Nanobody mutations at an aminotransferase interface

The target is branched-chain amino acid aminotransferase/4-amino-4-deoxychorismate lyase from Chamaesiphon.

Target sequence: MGNLYWYCGELIAADTIELKIDDPGLLYGATVFTTFKTATLSTYLYELHCDRLRFSIDDLDWCQPDWAKVRSGVAYLMPHFSILRVTIFFDGRELITGRELPPNLANWQQEGVTAIIADGQLTRSLSQHKTGNYLAPWLALKQARNNNIQEAILINDRGDWLETTTGNLWGYRDGCWYTPPLSAGILPGIARSQILATLIQQNRQVLEIEWTPAWVKDLESIGYSNSVIDFIPIHTVITPVGTLNYAASHPAIAEVRSL

Starting nanobody, numbered sequentially along the chain: EVQLVESGGGVVQPGGSLRLSCAASGFIFSDYGMYWYRQAAGIERELIASIYSSGKAYYVDSVKGRFTISRDNSENTMYLQMNSLRAEDTGLYYCAKSNLGAGYIPRSPMFIDYWGQGTLVTVSS

Folding the sequences together gives this model.
Amino acid sequence: MGNLYWYCGELIAADTIELKIDDPGLLYGATVFTTFKTATLSTYLYELHCDRLRFSIDDLDWCQPDWAKVRSGVAYLMPHFSILRVTIFFDGRELITGRELPPNLANWQQEGVTAIIADGQLTRSLSQHKTGNYLAPWLALKQARNNNIQEAILINDRGDWLETTTGNLWGYRDGCWYTPPLSAGILPGIARSQILATLIQQNRQVLEIEWTPAWVKDLESIGYSNSVIDFIPIHTVITPVGTLNYAASHPAIAEVRSL
Amino acid sequence: EVQLVESGGGVVQPGGSLRLSCAASGFIFSDYGMYWYRQAAGIERELIASIYSSGKAYYVDSVKGRFTISRDNSENTMYLQMNSLRAEDTGLYYCAKSNLGAGYIPRSPMFIDYWGQGTLVTVSS
Repeated sequence: MGNLYWYCGELIAADTIELKIDDPGLLYGATVFTTFKTATLSTYLYELHCDRLRFSIDDLDWCQPDWAKVRSGVAYLMPHFSILRVTIFFDGRELITGRELPPNLANWQQEGVTAIIADGQLTRSLSQHKTGNYLAPWLALKQARNNNIQEAILINDRGDWLETTTGNLWGYRDGCWYTPPLSAGILPGIARSQILATLIQQNRQVLEIEWTPAWVKDLESIGYSNSVIDFIPIHTVITPVGTLNYAASHPAIAEVRSL
Repeated sequence: EVQLVESGGGVVQPGGSLRLSCAASGFIFSDYGMYWYRQAAGIERELIASIYSSGKAYYVDSVKGRFTISRDNSENTMYLQMNSLRAEDTGLYYCAKSNLGAGYIPRSPMFIDYWGQGTLVTVSS
């Protein structure tokens, strides 16, 4: 498969893009984006992803893209890639790029991963939006990978666990699921919303509460969710003061895998 | 369990006013955007107004200037003030919530995760 992307209404067979040297998207990360799997993309899921982009664009007072061009770009690229990323620049330009699923995804979903608590200074700015200003989460993930650790957990100034670098946190204890509340400063994830709906439809108890350092020790199982990986258990969390262990094969995980 | 309970519907003359309320429970109300939908007989539910968790409001063209959506996060309640009512405003008014978060503007009822039972508004001459 050659390099292929969609930019401003055109399919381009290249691995480079030309931007003006003063482009705010380049200089300040003035973009919003969303990422999804192509094999399971329904009309419903596509519109959810687009609605989150519309919210961010409206809230940031940016320009809406030509949504017909966005739809066309997704349609043309879907046969070529397992994952698409839709990026909207502050001025409404659409950029759609593709990649493949990680080869180890199924193993991570089954066996779980290790995460490390990120440096407290590495916060995701404007956290209710998925912006291109992603340096801090990218550095947190890079630091984890330098230590052979798959993910990092982002924290607030009190040490509360918020989200991973790429996903929303979930925990289970004694018949109840837990996820941090949106007011804690996390992304309103598409997969998060689907898991909430599924748990409630299945009459499972789910609560949105803050994940304080003391409280997270009481959880039996944890994991993270996003629209690419669905759900990955976390069996080990490395903290500055020690290691926490969680059940990666807990029977309750089946309740969130049936997305 | 999420519950949405509408009230304030009734019969009113053209040009009259009504105030609808939606009492919410079972979730952190202040974290979520909320919506009013309307269903006339034989028609699918249509969005008429939405309000972000921040209080920012959006309206469809047919109700702009006549309806005002608001929320009181301390009382977990959303309101719809309806003025200058017309016969075409007759219908069942639903309170709605999506799990997606603070400020989504769902263009389709397929994105709504929870509905109230509805409150009937009849505008008759």

All structures and binding changes here are computed predictions, not measurements.

Are Asp31Ile in the binder's CDR1 and Phe111Tyr in its CDR3 together likely to harm binding?

Result: Yes, they are predicted to be harmful. In the starting design, Asp31 hydrogen-bonds to target Leu182 and Ser183, while Phe111 rests against the target's helical Tyr44, Glu47 and Leu48. The mutant cannot be placed reliably. An isoleucine side chain cannot form those hydrogen bonds, but either mutation could be responsible.

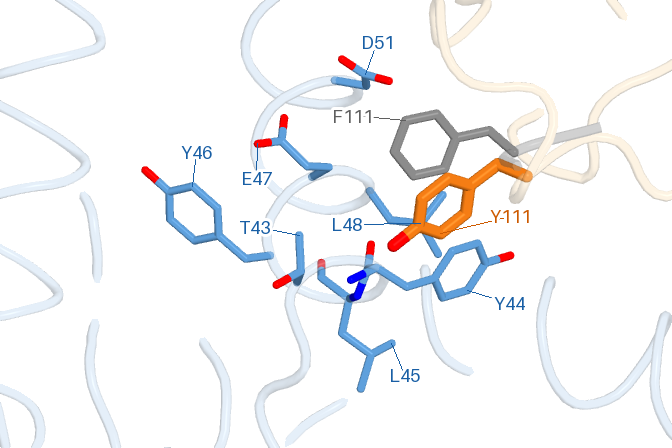
Phe111Tyr overlaid on the earlier pose near target Tyr44, Glu47 and Leu48, with the old side chain gray, the new one orange and target residues blue. These views use one predicted model apiece and draw its polar contacts as dashes; the text follows the consensus of the predictions, so the two can differ.

Do Ile28Asp and Tyr104Ile together raise binding over the starting design?

Result: They don't; they lower predicted binding. Ile28 in CDR1 lies against target Glu208, and Tyr104 in CDR3 against target Phe55. The mutant's pose is uncertain. Charge repulsion from Glu208 and the loss of an aromatic partner for Phe55 are both plausible causes.

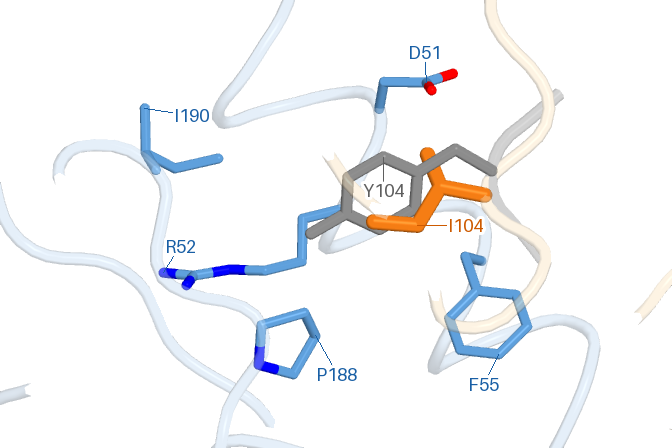
Tyr104Ile beside target Arg52, Phe55 and Pro188.

Is Phe111Ala tolerated without loss of affinity?

Result: Yes, and predicted affinity even improves. Phenylalanine presses on target Tyr44, Glu47 and Leu48, whereas alanine only grazes Tyr44 and Leu48. Binder Arg107 gains contact with target Arg54, although Asp31 loses its bond to the target's Leu182 backbone and Leu100 its contact with target Leu48. Removing the ring may let CDR3 settle more comfortably. This mutant becomes the best design so far.

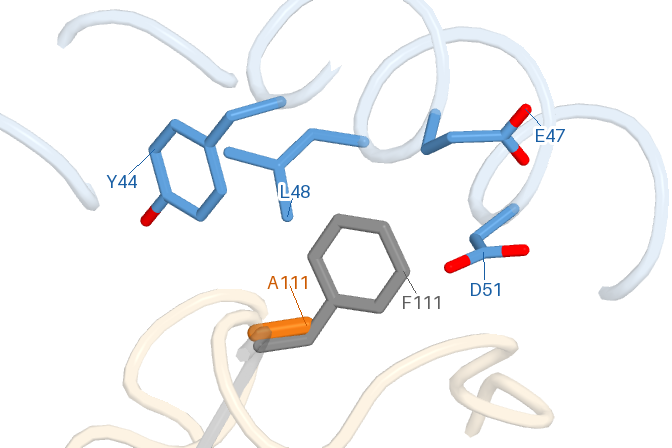
Phe111Ala beside target Tyr44, Glu47 and Leu48.

Is adding Asp31Glu and Lys56Glu likely to hurt the interaction with the target?

Result: Yes, it is predicted to hurt greatly. Asp31 hydrogen-bonds to both the backbone and side chain of target Ser183, and Lys56 in CDR2 forms a salt bridge with target Asp58. No dependable pose emerges for the mutant. The longer glutamate at 31 may misalign those hydrogen bonds, while the charge reversal at 56 could turn attraction into repulsion.

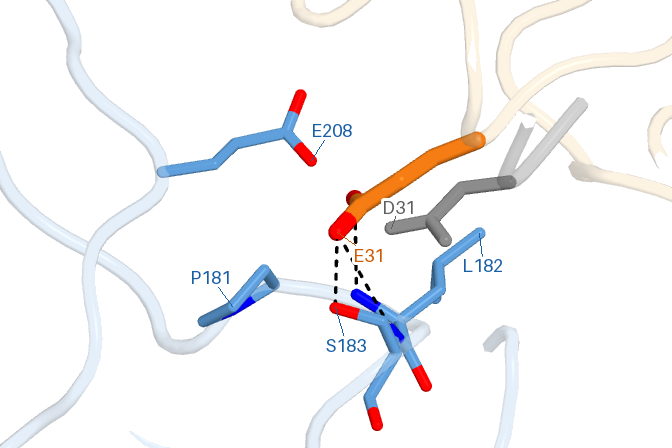
Asp31Glu beside target Leu182, Ser183 and Glu208.

Does Asp31Trp alone make the binder–target association less stable?

Result: Yes, the modelled association is far less stable than for the best design so far, and its geometry is unclear. Aspartate fits against target Leu182 and Ser183 and bonds to the serine. A bulky indole probably cannot reproduce that fit, and removing a negative charge near target Glu208 does not appear to compensate.

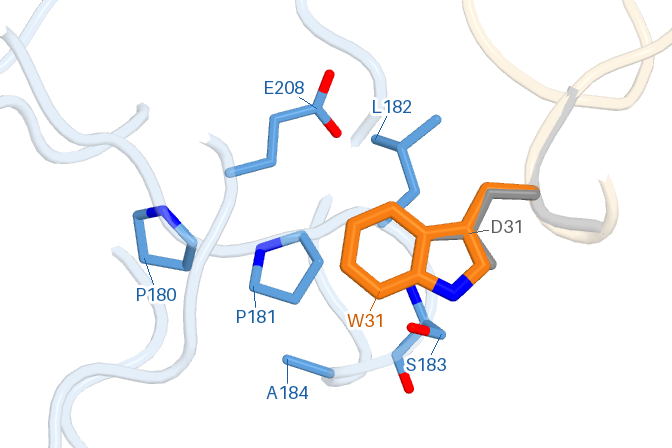
Asp31Trp overlaid on the earlier pose near target Leu182, Ser183 and Glu208.

Are Leu100Pro and Gly103Ala, both in CDR3, likely to be harmful to binding?

Result: Yes, the predicted harm is large. Leu100 nestles against target Arg52, Ile190 and Ser193, while Gly103 just brushes target Phe55. The mutant has no trustworthy placement. Proline lacks leucine's reach, and both mutations restrict the backbone, so either could distort the loop.

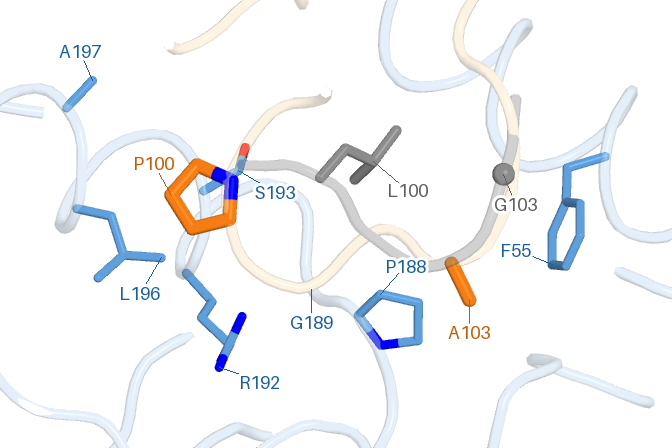
Leu100Pro and Gly103Ala overlaid on the earlier pose near target Phe55, Pro188 and Ser193.

Does combining Asp31Tyr with Tyr52Asn raise binding?

Result: It doesn't; computed binding falls sharply. In the best design so far, Asp31 bonds to target Ser183, while Tyr52 in CDR2 leans on target Phe55 and hydrogen-bonds to target Asp58. The new contacts cannot be assigned with confidence. A ring at 31 may crowd the target loop, and asparagine at 52 may be too short to reach both partners.

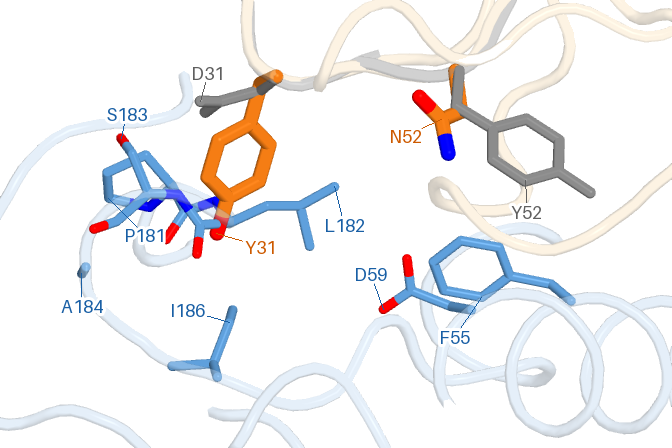
Asp31Tyr and Tyr52Asn overlaid on the earlier pose near target Phe55, Asp59, Leu182 and Ser183.

Is Gly103Ser tolerated without loss of affinity?

Result: No, predicted affinity drops. Serine, like glycine, only skims target Phe55, and binder Tyr104 actually gains packing against that ring, so the contacts do not explain the loss. This part of CDR3 may need glycine's backbone freedom, which would also fit the earlier mutant containing Gly103Ala.

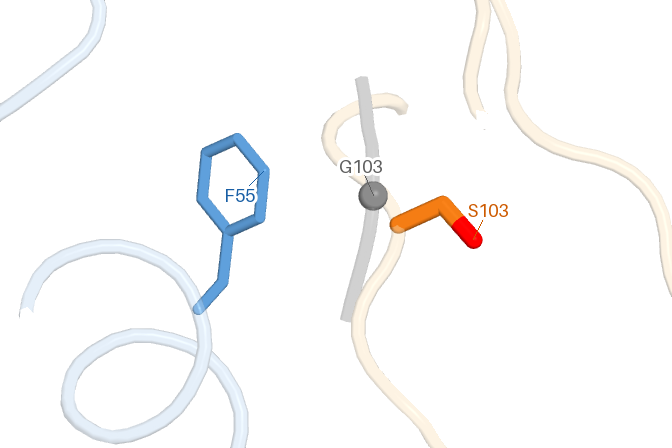
Gly103Ser beside target Phe55.

Would Leu100His be likely to hurt the interaction?

Result: Yes, it is expected to hurt. Histidine keeps contact with target Ser193, adds a hydrogen bond to it and meets target Leu48, as binder Tyr104 now does too. However, it gives up leucine's contacts with target Arg52 and Ile190. Nonpolar packing against Ile190 seems to be worth more here than an extra polar bond.

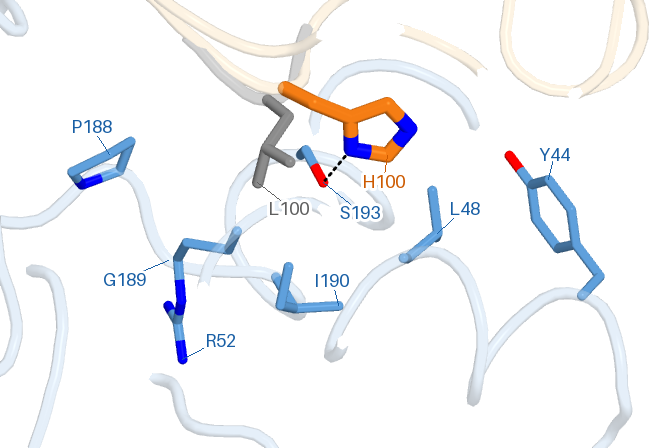
Leu100His among target Leu48, Arg52, Ile190 and Ser193.

Does Ile28Phe make the association less stable?

Result: Yes, it is predicted to become much less stable. In the best design so far, Ile28 makes only glancing contact with target Pro181 and Glu208, and the mutant yields no reliable pose. Such light contacts do not account for so large a loss. The rigid ring may not fit, or may reshape CDR1.

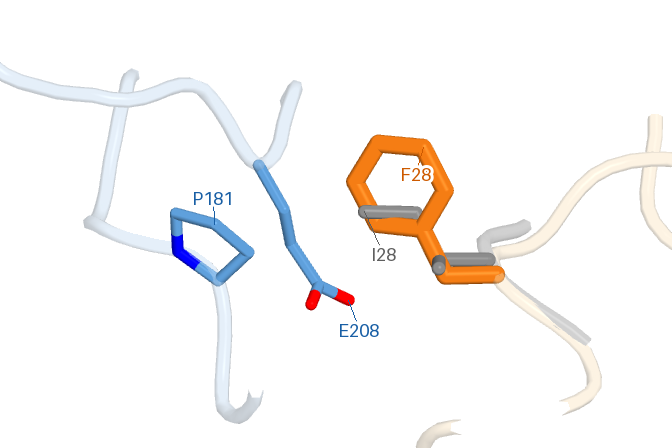
Ile28Phe beside target Pro181 and Glu208.

Are Tyr52Arg and Ala102Phe together likely to harm binding?

Result: No, they are predicted to be beneficial. The binder's new Arg52 stays against target Phe55 and replaces tyrosine's hydrogen bond to target Asp58 with salt bridges to both Asp58 and Asp59. In CDR3, Ala102 contacts only Phe55, whereas phenylalanine also reaches the target's Arg52 and Pro188. Binder Asn99 gains a hydrogen bond to the backbone of target Ser193, and Lys56 loses one to the backbone of target Asp58. Better charge pairing and broader packing may both contribute. Both mutations enter the best design so far.

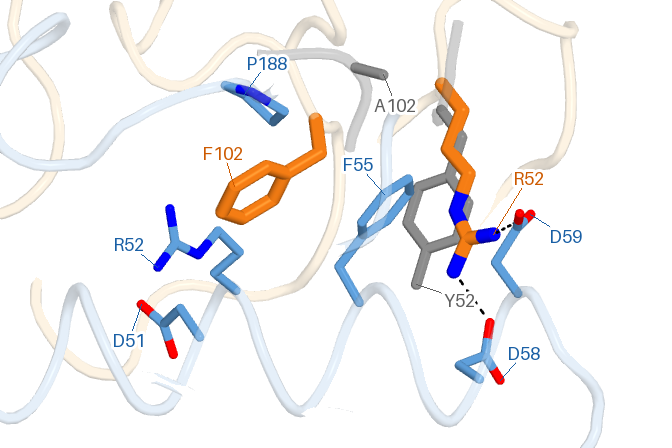
Tyr52Arg and Ala102Phe among target Arg52, Phe55, Asp58, Asp59 and Pro188.

Does adding Asp31Lys and Tyr32Asn raise binding?

Result: It doesn't; it greatly lowers predicted binding. Asp31 bonds to target Ser183, while its CDR1 neighbor Tyr32 lies against target Leu182 and Glu208 and hydrogen-bonds to the glutamate. Lysine might seem a good partner for Glu208, yet the mutant finds no convincing pose. Replacing two adjacent hydrogen-bonding side chains probably outweighs any attraction gained.

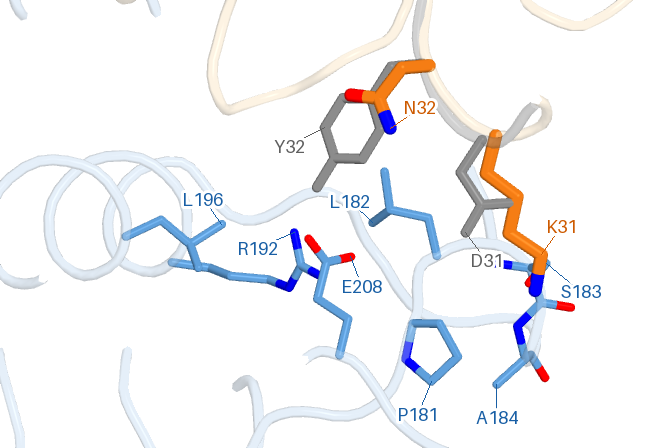
Asp31Lys and Tyr32Asn overlaid on the earlier pose near target Leu182, Ser183 and Glu208.

Are Phe102Met and Tyr114Ile, both in CDR3, tolerated without loss of affinity?

Result: Yes, and computed affinity even improves. Methionine trades phenylalanine's contacts with target Arg52, Phe55 and Pro188 for one with Gln128 in a target loop. Ile114 scarcely reaches target Ile200, against which tyrosine packs, and binder Asn99 loses its bond to the target's Ser193 backbone. These contacts leave the gain unexplained, and neither mutation can take sole credit. Both are carried into the best design so far.

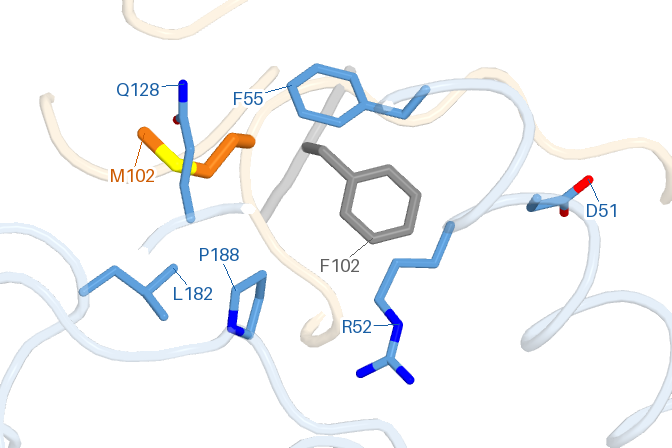
Phe102Met among target Arg52, Phe55, Gln128 and Pro188.

Is pairing Tyr104Ser with Ala111Pro likely to hurt the interaction?

Result: Yes, the modelled interaction suffers. Tyr104 rests on target Phe55, whereas serine makes no consistent target contact. Proline at 111 sits more closely against target Tyr44 and Leu48 than alanine does. Losing the aromatic contact may outweigh that packing, or proline may itself strain CDR3.

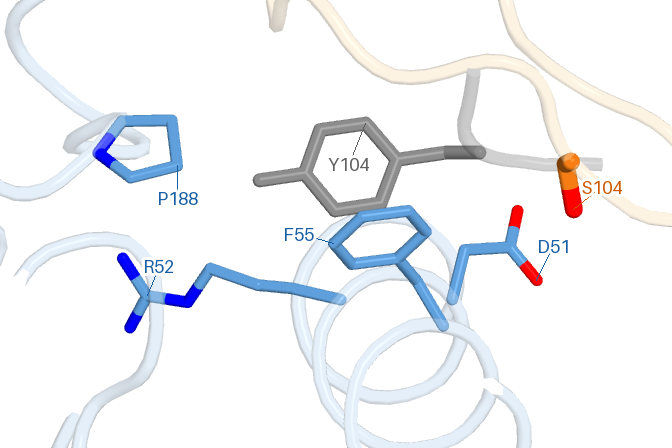
Tyr104Ser beside target Asp51, Arg52, Phe55 and Pro188.

The best design overall carries Tyr52Arg, Ala102Met, Phe111Ala and Tyr114Ile, and is predicted to bind far better than the starting nanobody, with a confidently modelled interface.

Final sequence: EVQLVESGGGVVQPGGSLRLSCAASGFIFSDYGMYWYRQAAGIERELIASIRSSGKAYYVDSVKGRFTISRDNSENTMYLQMNSLRAEDTGLYYCAKSNLGMGYIPRSPMAIDIWGQGTLVTVSS

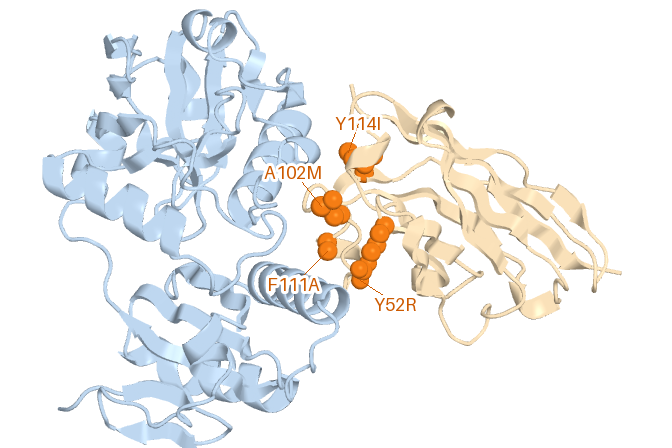
The final complex, with the target pale blue, the binder pale orange and side chains that differ from the start as orange spheres.

Against this target, the predictions favor a CDR1 with Asp31 hydrogen-bonded to target Ser183, Tyr32 bonded to target Glu208, and Ile28 against target Pro181 and Glu208. Every mutant that replaces Asp31 fares worse, although only tryptophan is tested alone. In CDR2 they favor long, positive side chains: binder Arg52 pairs with target Asp58 and Asp59, and binder Lys56 with Asp58.

In CDR3, the predictions favor nonpolar Leu100 against target Ile190 and Ser193, flexible Gly103, aromatic Tyr104 against target Phe55, and small Ala111. Met102 and Ile114 are favored as a pair. Binder Asn99, against target Ser193 and Leu196, and Arg107, beside target Asp51 and Arg54, complete the interface but are not varied.

The clearest things to avoid are large rings at binder positions 28, 31 and 111, histidine at 100 and serine at 103. Paired mutations also caution, less directly, against acidic residues at 28 or 56, short polar residues at 32, 52 or 104, and proline at 100 or 111.